# Fitting a minibinder to a helical surface of glutathione S-transferase

This site on a fabid glutathione S-transferase mixes aliphatic and tryptophan side chains with polar and charged groups. A binder has to cover the oily patches without stripping water from polar atoms that it cannot pair with. The starting point is a helical minibinder of 65 residues. Nothing here is measured: all structures and effects on binding are computed.

Target sequence: MAKGQKRLSSLGGNSAIGPENSEAQDLAPIFGPFFELTAGEEREKTIQAVLENLKILEEQGLGDKKFFGGETISLVDITHGWLPHWFEAIEEMVGVKVLEASTLPRLHAWVQNFKQVPVIKDNLPDYQKLLAHMTRLRKSRVPDQV

Starting binder sequence: MSLFEREKARMEREIDEVPDEEVREELKERFKPLFELIKKLPDDNDEGIEKAFRFLHPLLPLYLQ

The predicted pose of the binder on its target:
């Protein structure tokens, strides 16, 4: 009985600050472990899982298109809208670059194009405020914050 | 009521609870074009709407800080 019945959950409160925040975990199950990345045996495995998932998104979702919707954005582009700033902030917090032009050229280009869509550009949070906010959240969630 | 309208109404209620009138009105102006964008994009389905609001909702606490 594996029917995907879920209540329509809102993105209420602070639950969608990052991939590992409670309800945001549903969208990107590998990004929660990346947000909480620490030194240890699982570090490299987590990084490779993130990269593998992003490669699948690039190859099978985006393909050769400018946006997931083709020449203009679609709802699917919005569903990945946390990649441009939030993912970059996580990379900075944990000291790992995954989304780079050399490894994910098409998804990297998409990030640049998406950030320049006028309504997106005008409403992306200030990066330094986002980074500070997510750093505070990570400190409260990661057990070995030494 | 559609999922879009339910999710929008939820966010609008949270915005309406902001005590500072100037901040409250600024938030309304910031989210208005985002709501209009989502409303008019093609392939409007429940999964896409839910995920799109998962992107929008985290903007709210960031603007409140």
């Amino acid at each position: 009985m594996a029917k995907g019945q879920k209540r329509l959950s809102s993105l209420g409160g602070n639950s969608a600050i990052g991939p590992e925040n409670s309800e945001a975990q549903d969208l990107a199950p590998i990004f929660g472990p990346f947000f909480e990345l620490t030194a240890g045996e699982e570090r490299e495995k987590t990084i490779q899982a993130v990269l593998e998932n992003l490669k699948i998104l690039e190859e099978q979702g985006l393909g050769d298109k400018k946006f997931f919707g083709g020449e203009t954005i679609s709802l699917v582009d919005i569903t990945h809208g946390w990649l441009p700033h939030w993912f970059e902030a996580i990379e900075e917090m944990v000291g790992v670059k995954v989304l780079e032009a050399s490894t994910l050229p098409r998804l990297h280009a998409w990030v640049q194009n998406f950030k320049q869509v006028p309504v997106i550009k005008d409403n992306l949070p200030d990066y330094q405020k986002l980074l500070a906010h997510m750093t505070r959240l990570r400190k409260s969630r990661v057990p070995d914050q030494v | 009521m559609s999922l879009f309208e339910r999710e929008k109404a939820r966010m609008e209620r949270e915005i309406d609870e902001v005590p500072d009138e100037e901040v409250r009105e600024e938030l309304k102006e910031r989210f208005k074009p985002l709501f209009e964008l989502i409303k008019k994009l093609p392939d409007d389905n429940d999964e896409g709407i839910e995920k799109a609001f998962r992107f929008l909702h985290p903007l709210l606490p960031l603007y409140l800080q």

## Round 1: P58Q

Binder P58, in helix 3, has no steady target contact. The takeaway for P58Q is that predicted binding improves, and the replacement is kept. Q58 rests against target W86, while the binder shifts and its L59 leaves target P125. Removing a proline probably helps the helix by restoring a backbone hydrogen bond donor.

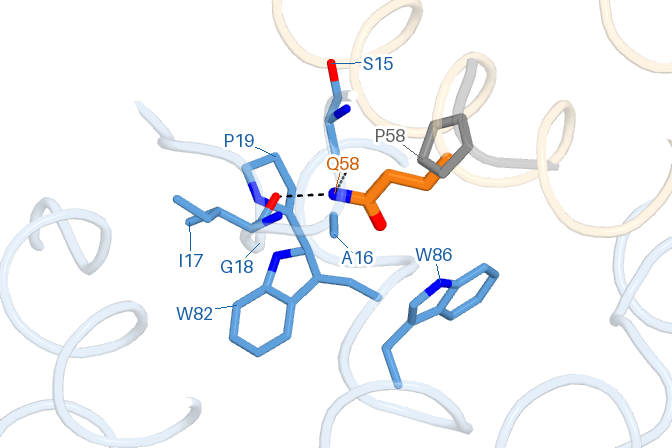
P58Q near target W82 and W86, with the old side chain gray, the new one orange and target residues blue. Only one of the repeated predictions is pictured each time, with dashes for its possible hydrogen bonds; the description keeps to bonds found in a majority of the models.

## Round 2: R30S

Binder R30, in helix 2, only grazes target D122 and N123. When R30S is introduced, the modelled complex is far weaker, so R30 stays. No reliable pose emerges. Arginine's reach and its charge near D122 may matter more than its light contact suggests.

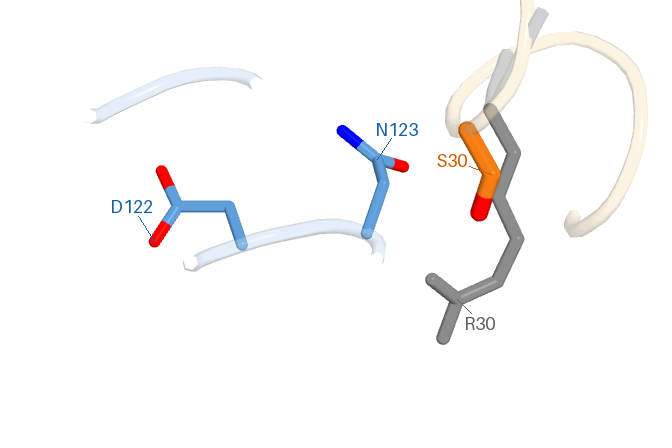
R30S beside target D122 and N123.

## Round 3: K51E+L62A

In binder helix 3, K51 touches target N21 and T79 and hydrogen bonds to the N21 backbone, while L62 covers target P125, L130 and H133. Set against the best design so far, K51E+L62A is predicted to bind less well and is dropped. E51 retains only T79, A62 has no steady contact, and the binder moves. Either lost packing or charge reversal could be responsible.

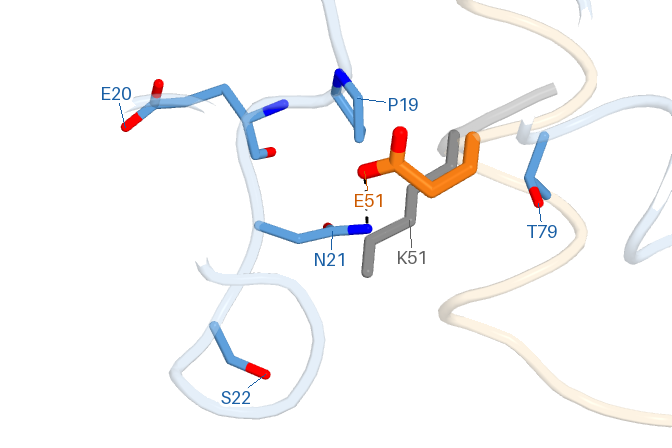
K51E near target N21, S22 and T79.

## Round 4: F55L

Binder F55, in helix 3, lies against target I78, G81 and W86. For F55L, predicted binding holds steady, and F55 is retained. In a shifted pose, leucine meets target G81, W82 and W86, suggesting that hydrophobic bulk serves here even without an aromatic ring.

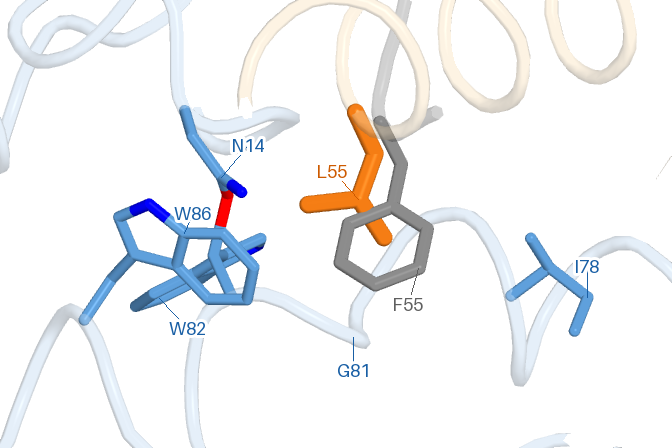
F55L among target I78, G81, W82 and W86.

## Round 5: K51Y

Binder K51 still spans target N21 and T79. With K51Y introduced, the computed complex is weaker, and lysine stays. Tyrosine keeps T79 and reaches target L8 and G12 as the pose changes. These contacts apparently fail to replace the flexible positive side chain and its bond to the N21 backbone.

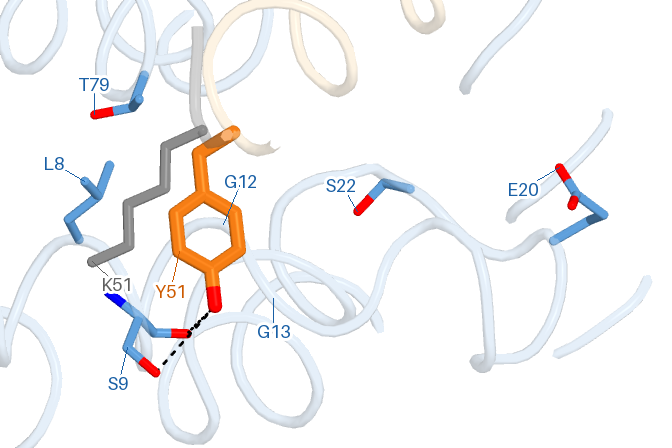
K51Y near target L8, G12 and T79.

## Round 6: L34V

Binder L34, in helix 2, sits against target V119 and N123. Compared with the best design so far, L34V has far poorer predicted binding and is discarded. Valine touches only N123, and binder P33 also loses V119. A shorter, beta-branched side chain may both underfill the space and unsettle the helix.

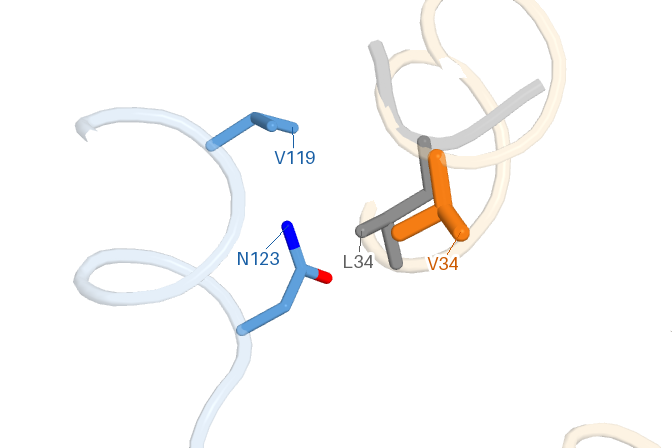
L34V beside target V119 and N123.

## Round 7: E47T

Binder E47, in helix 3, touches and hydrogen bonds to target S22. The takeaway for E47T is essentially unchanged predicted binding, so E47 remains. Threonine makes no lasting contact. The lost bond is probably worth little, as is common when water can substitute for a partner.

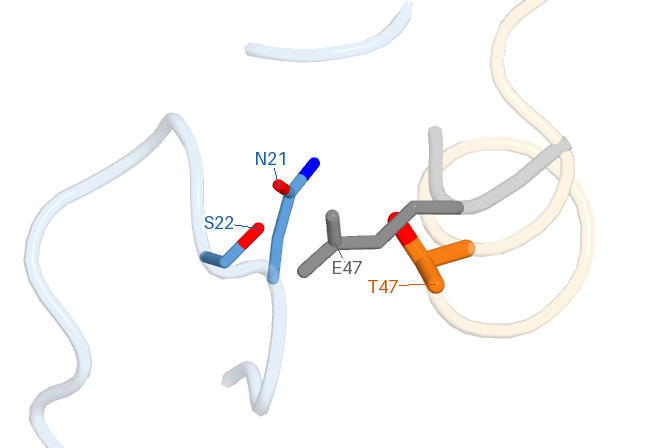
E47T near target N21 and S22.

## Round 8: R30Y

Binder R30 lies at the fringe of target D122 and N123. When R30Y is introduced, the complex is predicted to be much weaker, and arginine is retained. The binder cannot be placed with confidence. Since tyrosine fares like serine, bulk alone seems no substitute for a long, positive hydrogen bond donor.

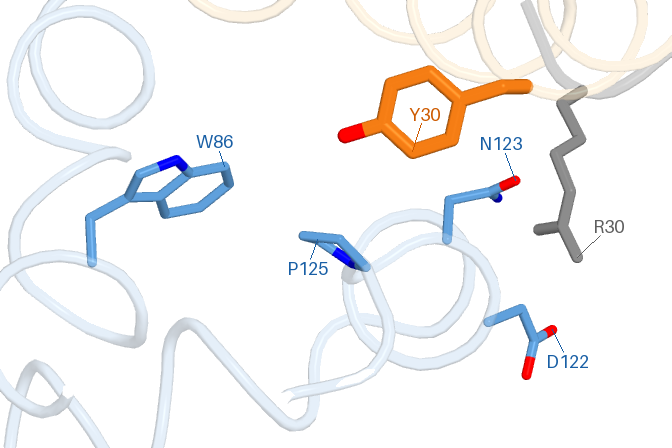
R30Y with target W86, D122, N123 and P125.

## Round 9: G48H

Binder G48, in helix 3, scarcely reaches target L75 and T79. Against the best design so far, G48H shows far superior predicted binding and is carried forward. Histidine lies against target L75 and V76, and binder L59 regains target P125 as the pose adjusts. The ring likely fills a gap, and replacing glycine may also steady the helix.

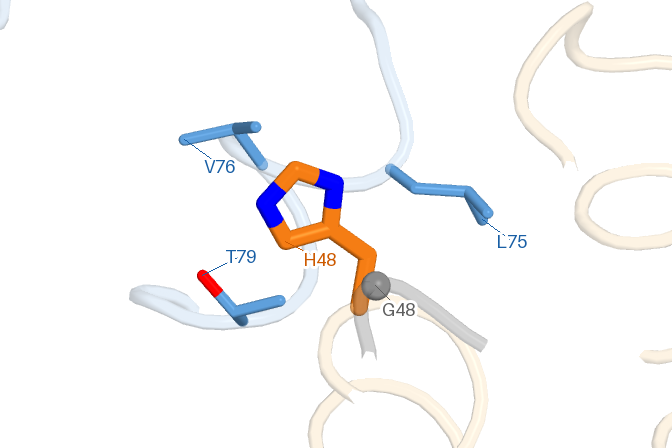
G48H beside target L75, V76 and T79.

## Round 10: L34K

Binder L34 contacts target V119 and N123. For L34K, predicted binding deteriorates sharply, so leucine stays. No dependable pose is found. Partly burying a charge is probably costly, and together with the valine result this suggests a need for leucine's shape as well as its nonpolar character.

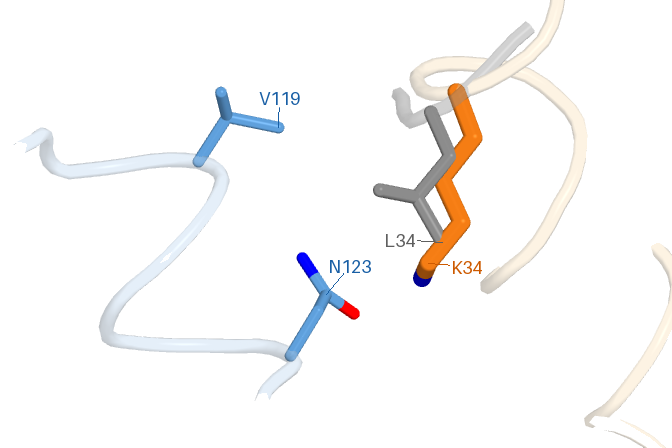
L34K near target V119 and N123.

## Round 11: Q65D

Q65, at the binder's C terminus, leans on target K129. With Q65D introduced, the modelled complex is about as tight, and Q65 remains. Aspartate hydrogen bonds to target H133 and forms a salt bridge with target R136, while binder L59 slips off target P125. That loss, or the cost of dehydrating the charges, may cancel the gain.

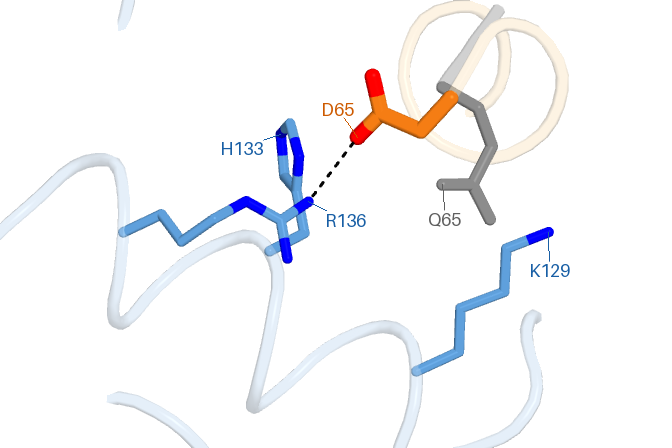
Q65D with target K129, H133 and R136.

## Round 12: K51R

Binder K51 now touches only target T79. Set against the best design so far, K51R is indistinguishable in predicted binding and is not adopted. Arginine keeps T79, though binder D43 and L59 lose target L75 and P125, respectively. One long, positive side chain seems able to stand in for the other.

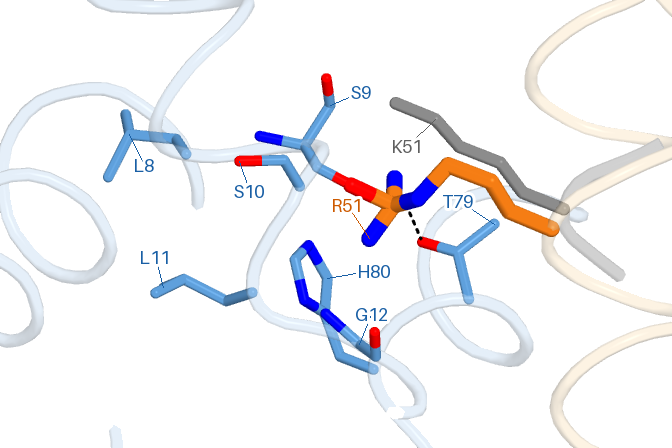
K51R near target L11, T79 and H80.

## Round 13: L62V

Binder L62 nestles among target W86, P125, L130 and H133. The takeaway for L62V is improved predicted binding, and valine is kept. It trades W86 for target K129, while binder P61 and Q65 gain packing against H133 and binder Y63 against P125. A compact hydrophobic side chain probably lets its neighbours settle closer, while holding contacts that alanine cannot reach.

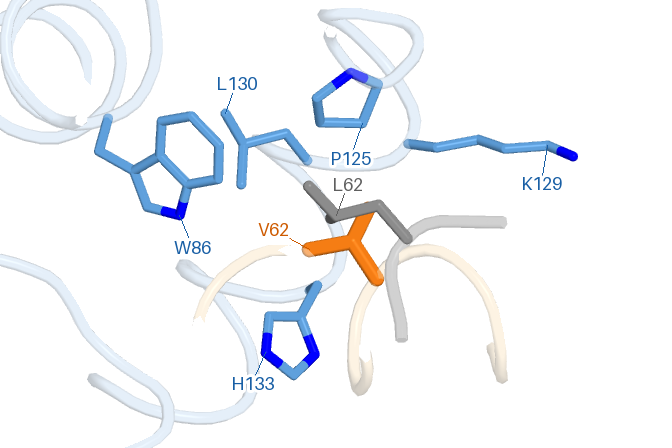
L62V among target W86, P125, K129, L130 and H133.

## Round 14: K51R

In the design carrying V62, binder K51 meets target Q25 and T79. When K51R is introduced here, the computed complex is about as tight, so lysine remains. Arginine touches only T79 in a shifted pose, which suggests that the Q25 contact adds little.

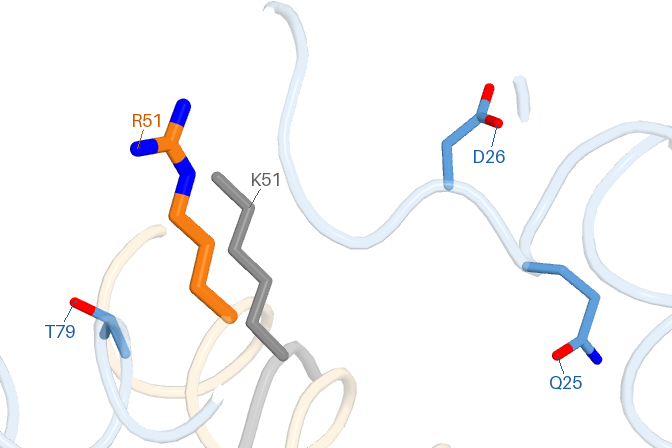
K51R near target Q25, D26 and T79.

## Round 15: E7V

Binder E7, in helix 1, has no persistent target partner. The E7V variant roughly matches the best design so far in predicted binding and is set aside. The pose moves, but valine also finds no partner, so this position likely lies outside the interface.

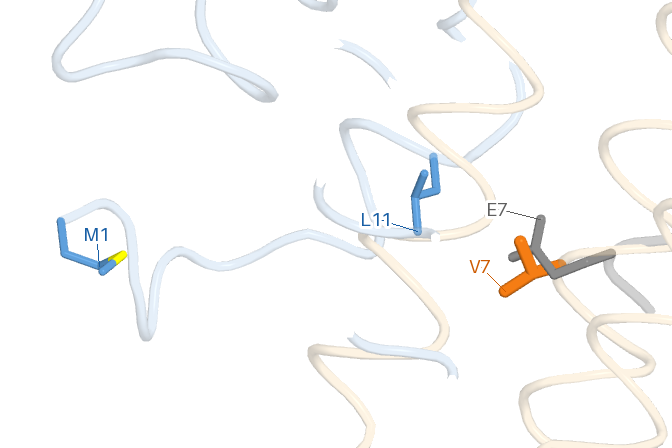
E7V with target M1 and L11.

## Round 16: R54P+Q58P

In binder helix 3, R54 forms a salt bridge with target D26, and Q58 touches target W86. For R54P+Q58P, predicted binding deteriorates greatly, and both are rejected. P54 merely brushes target S10, P58 still meets W86, and binder V62 loses target H133. Two prolines probably distort the helix, although their effects cannot be separated from each other or from the lost salt bridge.

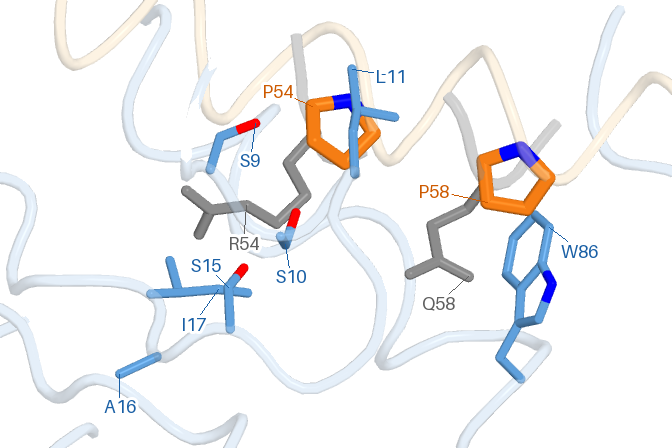
R54P+Q58P near target S10, A16 and W86.

## Round 17: L41Y

Binder L41, in the loop between helices 2 and 3, covers target I73, S74 and L75. When L41Y is introduced, the modelled complex is weaker, so leucine stays. Tyrosine holds I73 and S74 but loses L75, while binder Q58 picks up target A16. The flat ring may fit this aliphatic patch less closely.

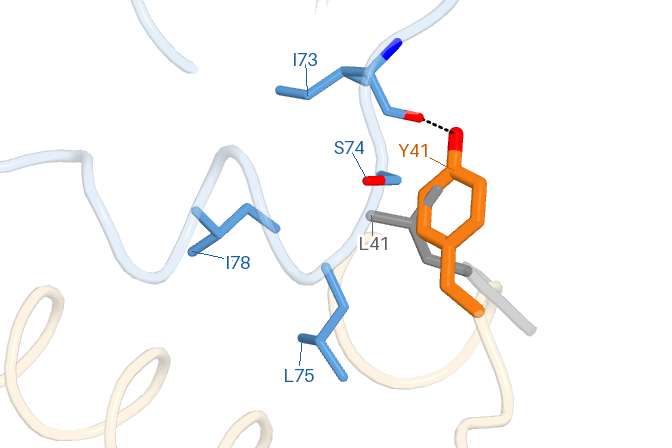
L41Y beside target I73, S74, L75 and I78.

## Round 18: E7M

Binder E7 still makes no steady contact. Compared with the best design so far, E7M is predicted to bind about equally and is not kept. Methionine does not engage the target either, which supports the view that this position contributes little.

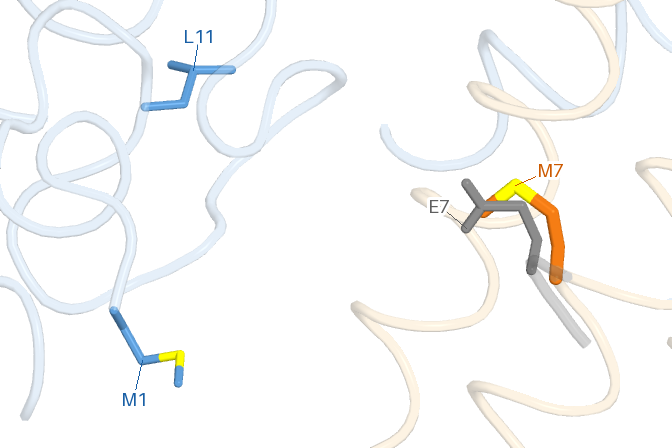
E7M with target M1 and L11.

## Round 19: P19E+L37E

Binder P19 sits in a loop without a steady target partner, while L37, in helix 2, touches target I73, I78 and V119. The takeaway for P19E+L37E is that predicted binding improves, and both are kept. E19 makes no lasting contact, and E37 retains only V119.

As the pose shifts, binder R30 hydrogen bonds to target N123, and binder I38 and L41 take up target I78. Binder L34 and I38 lose target V119 and L75, respectively. This reseating may explain the gain, but the glutamates' own contacts do not, and neither replacement can be credited alone.

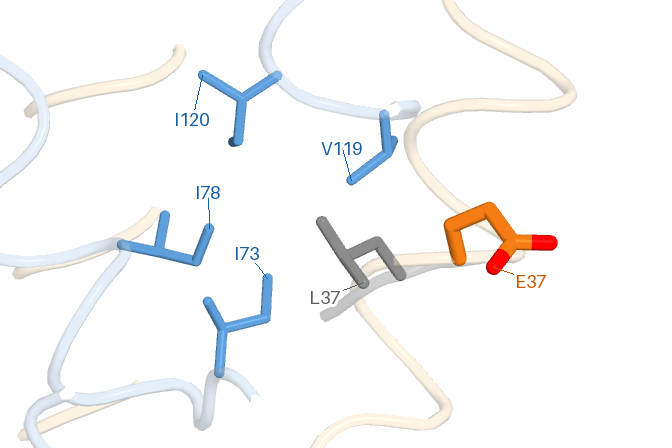
L37E near target I73, I78, V119 and I120.

## The resulting design

The best design overall carries P19E+L37E+G48H+Q58 in place of the original residues, with the last arising from P58Q, together with L62V. It has a confidently modelled interface and is predicted to bind far better than the start.

Final binder sequence: MSLFEREKARMEREIDEVEDEEVREELKERFKPLFEEIKKLPDDNDEHIEKAFRFLHQLLPVYLQ

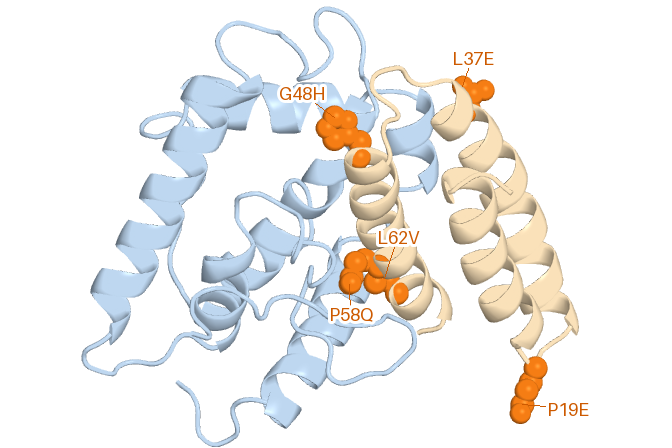
The final complex, with the target pale blue, the binder pale orange and side chains that differ from the start as orange spheres.

## What this target wants from a binder

The predictions favor close, mostly nonpolar packing across the site. Around target I73 to I78, they prefer leucine to tyrosine at binder position 41, and strongly prefer histidine to glycine at 48. By target W82 and W86, binder position 55 accepts phenylalanine or leucine, and 58 does better with helix-friendly glutamine than with proline. Against target P125, L130 and H133, a compact valine suits binder position 62.

Near target D122 and N123, the predictions favor a long, positive arginine at binder position 30 and a full-sized leucine at 34, since every replacement tried at either carries a large cost. Over target T79, binder position 51 takes lysine or arginine about equally well, and tyrosine less well.

The models argue against prolines in the middle of binder helix 3. They show little response to replacements at binder position 7, or to polar bonds lost at 47 or gained at 65, so a new hydrogen bond or salt bridge does not by itself promise tighter predicted binding.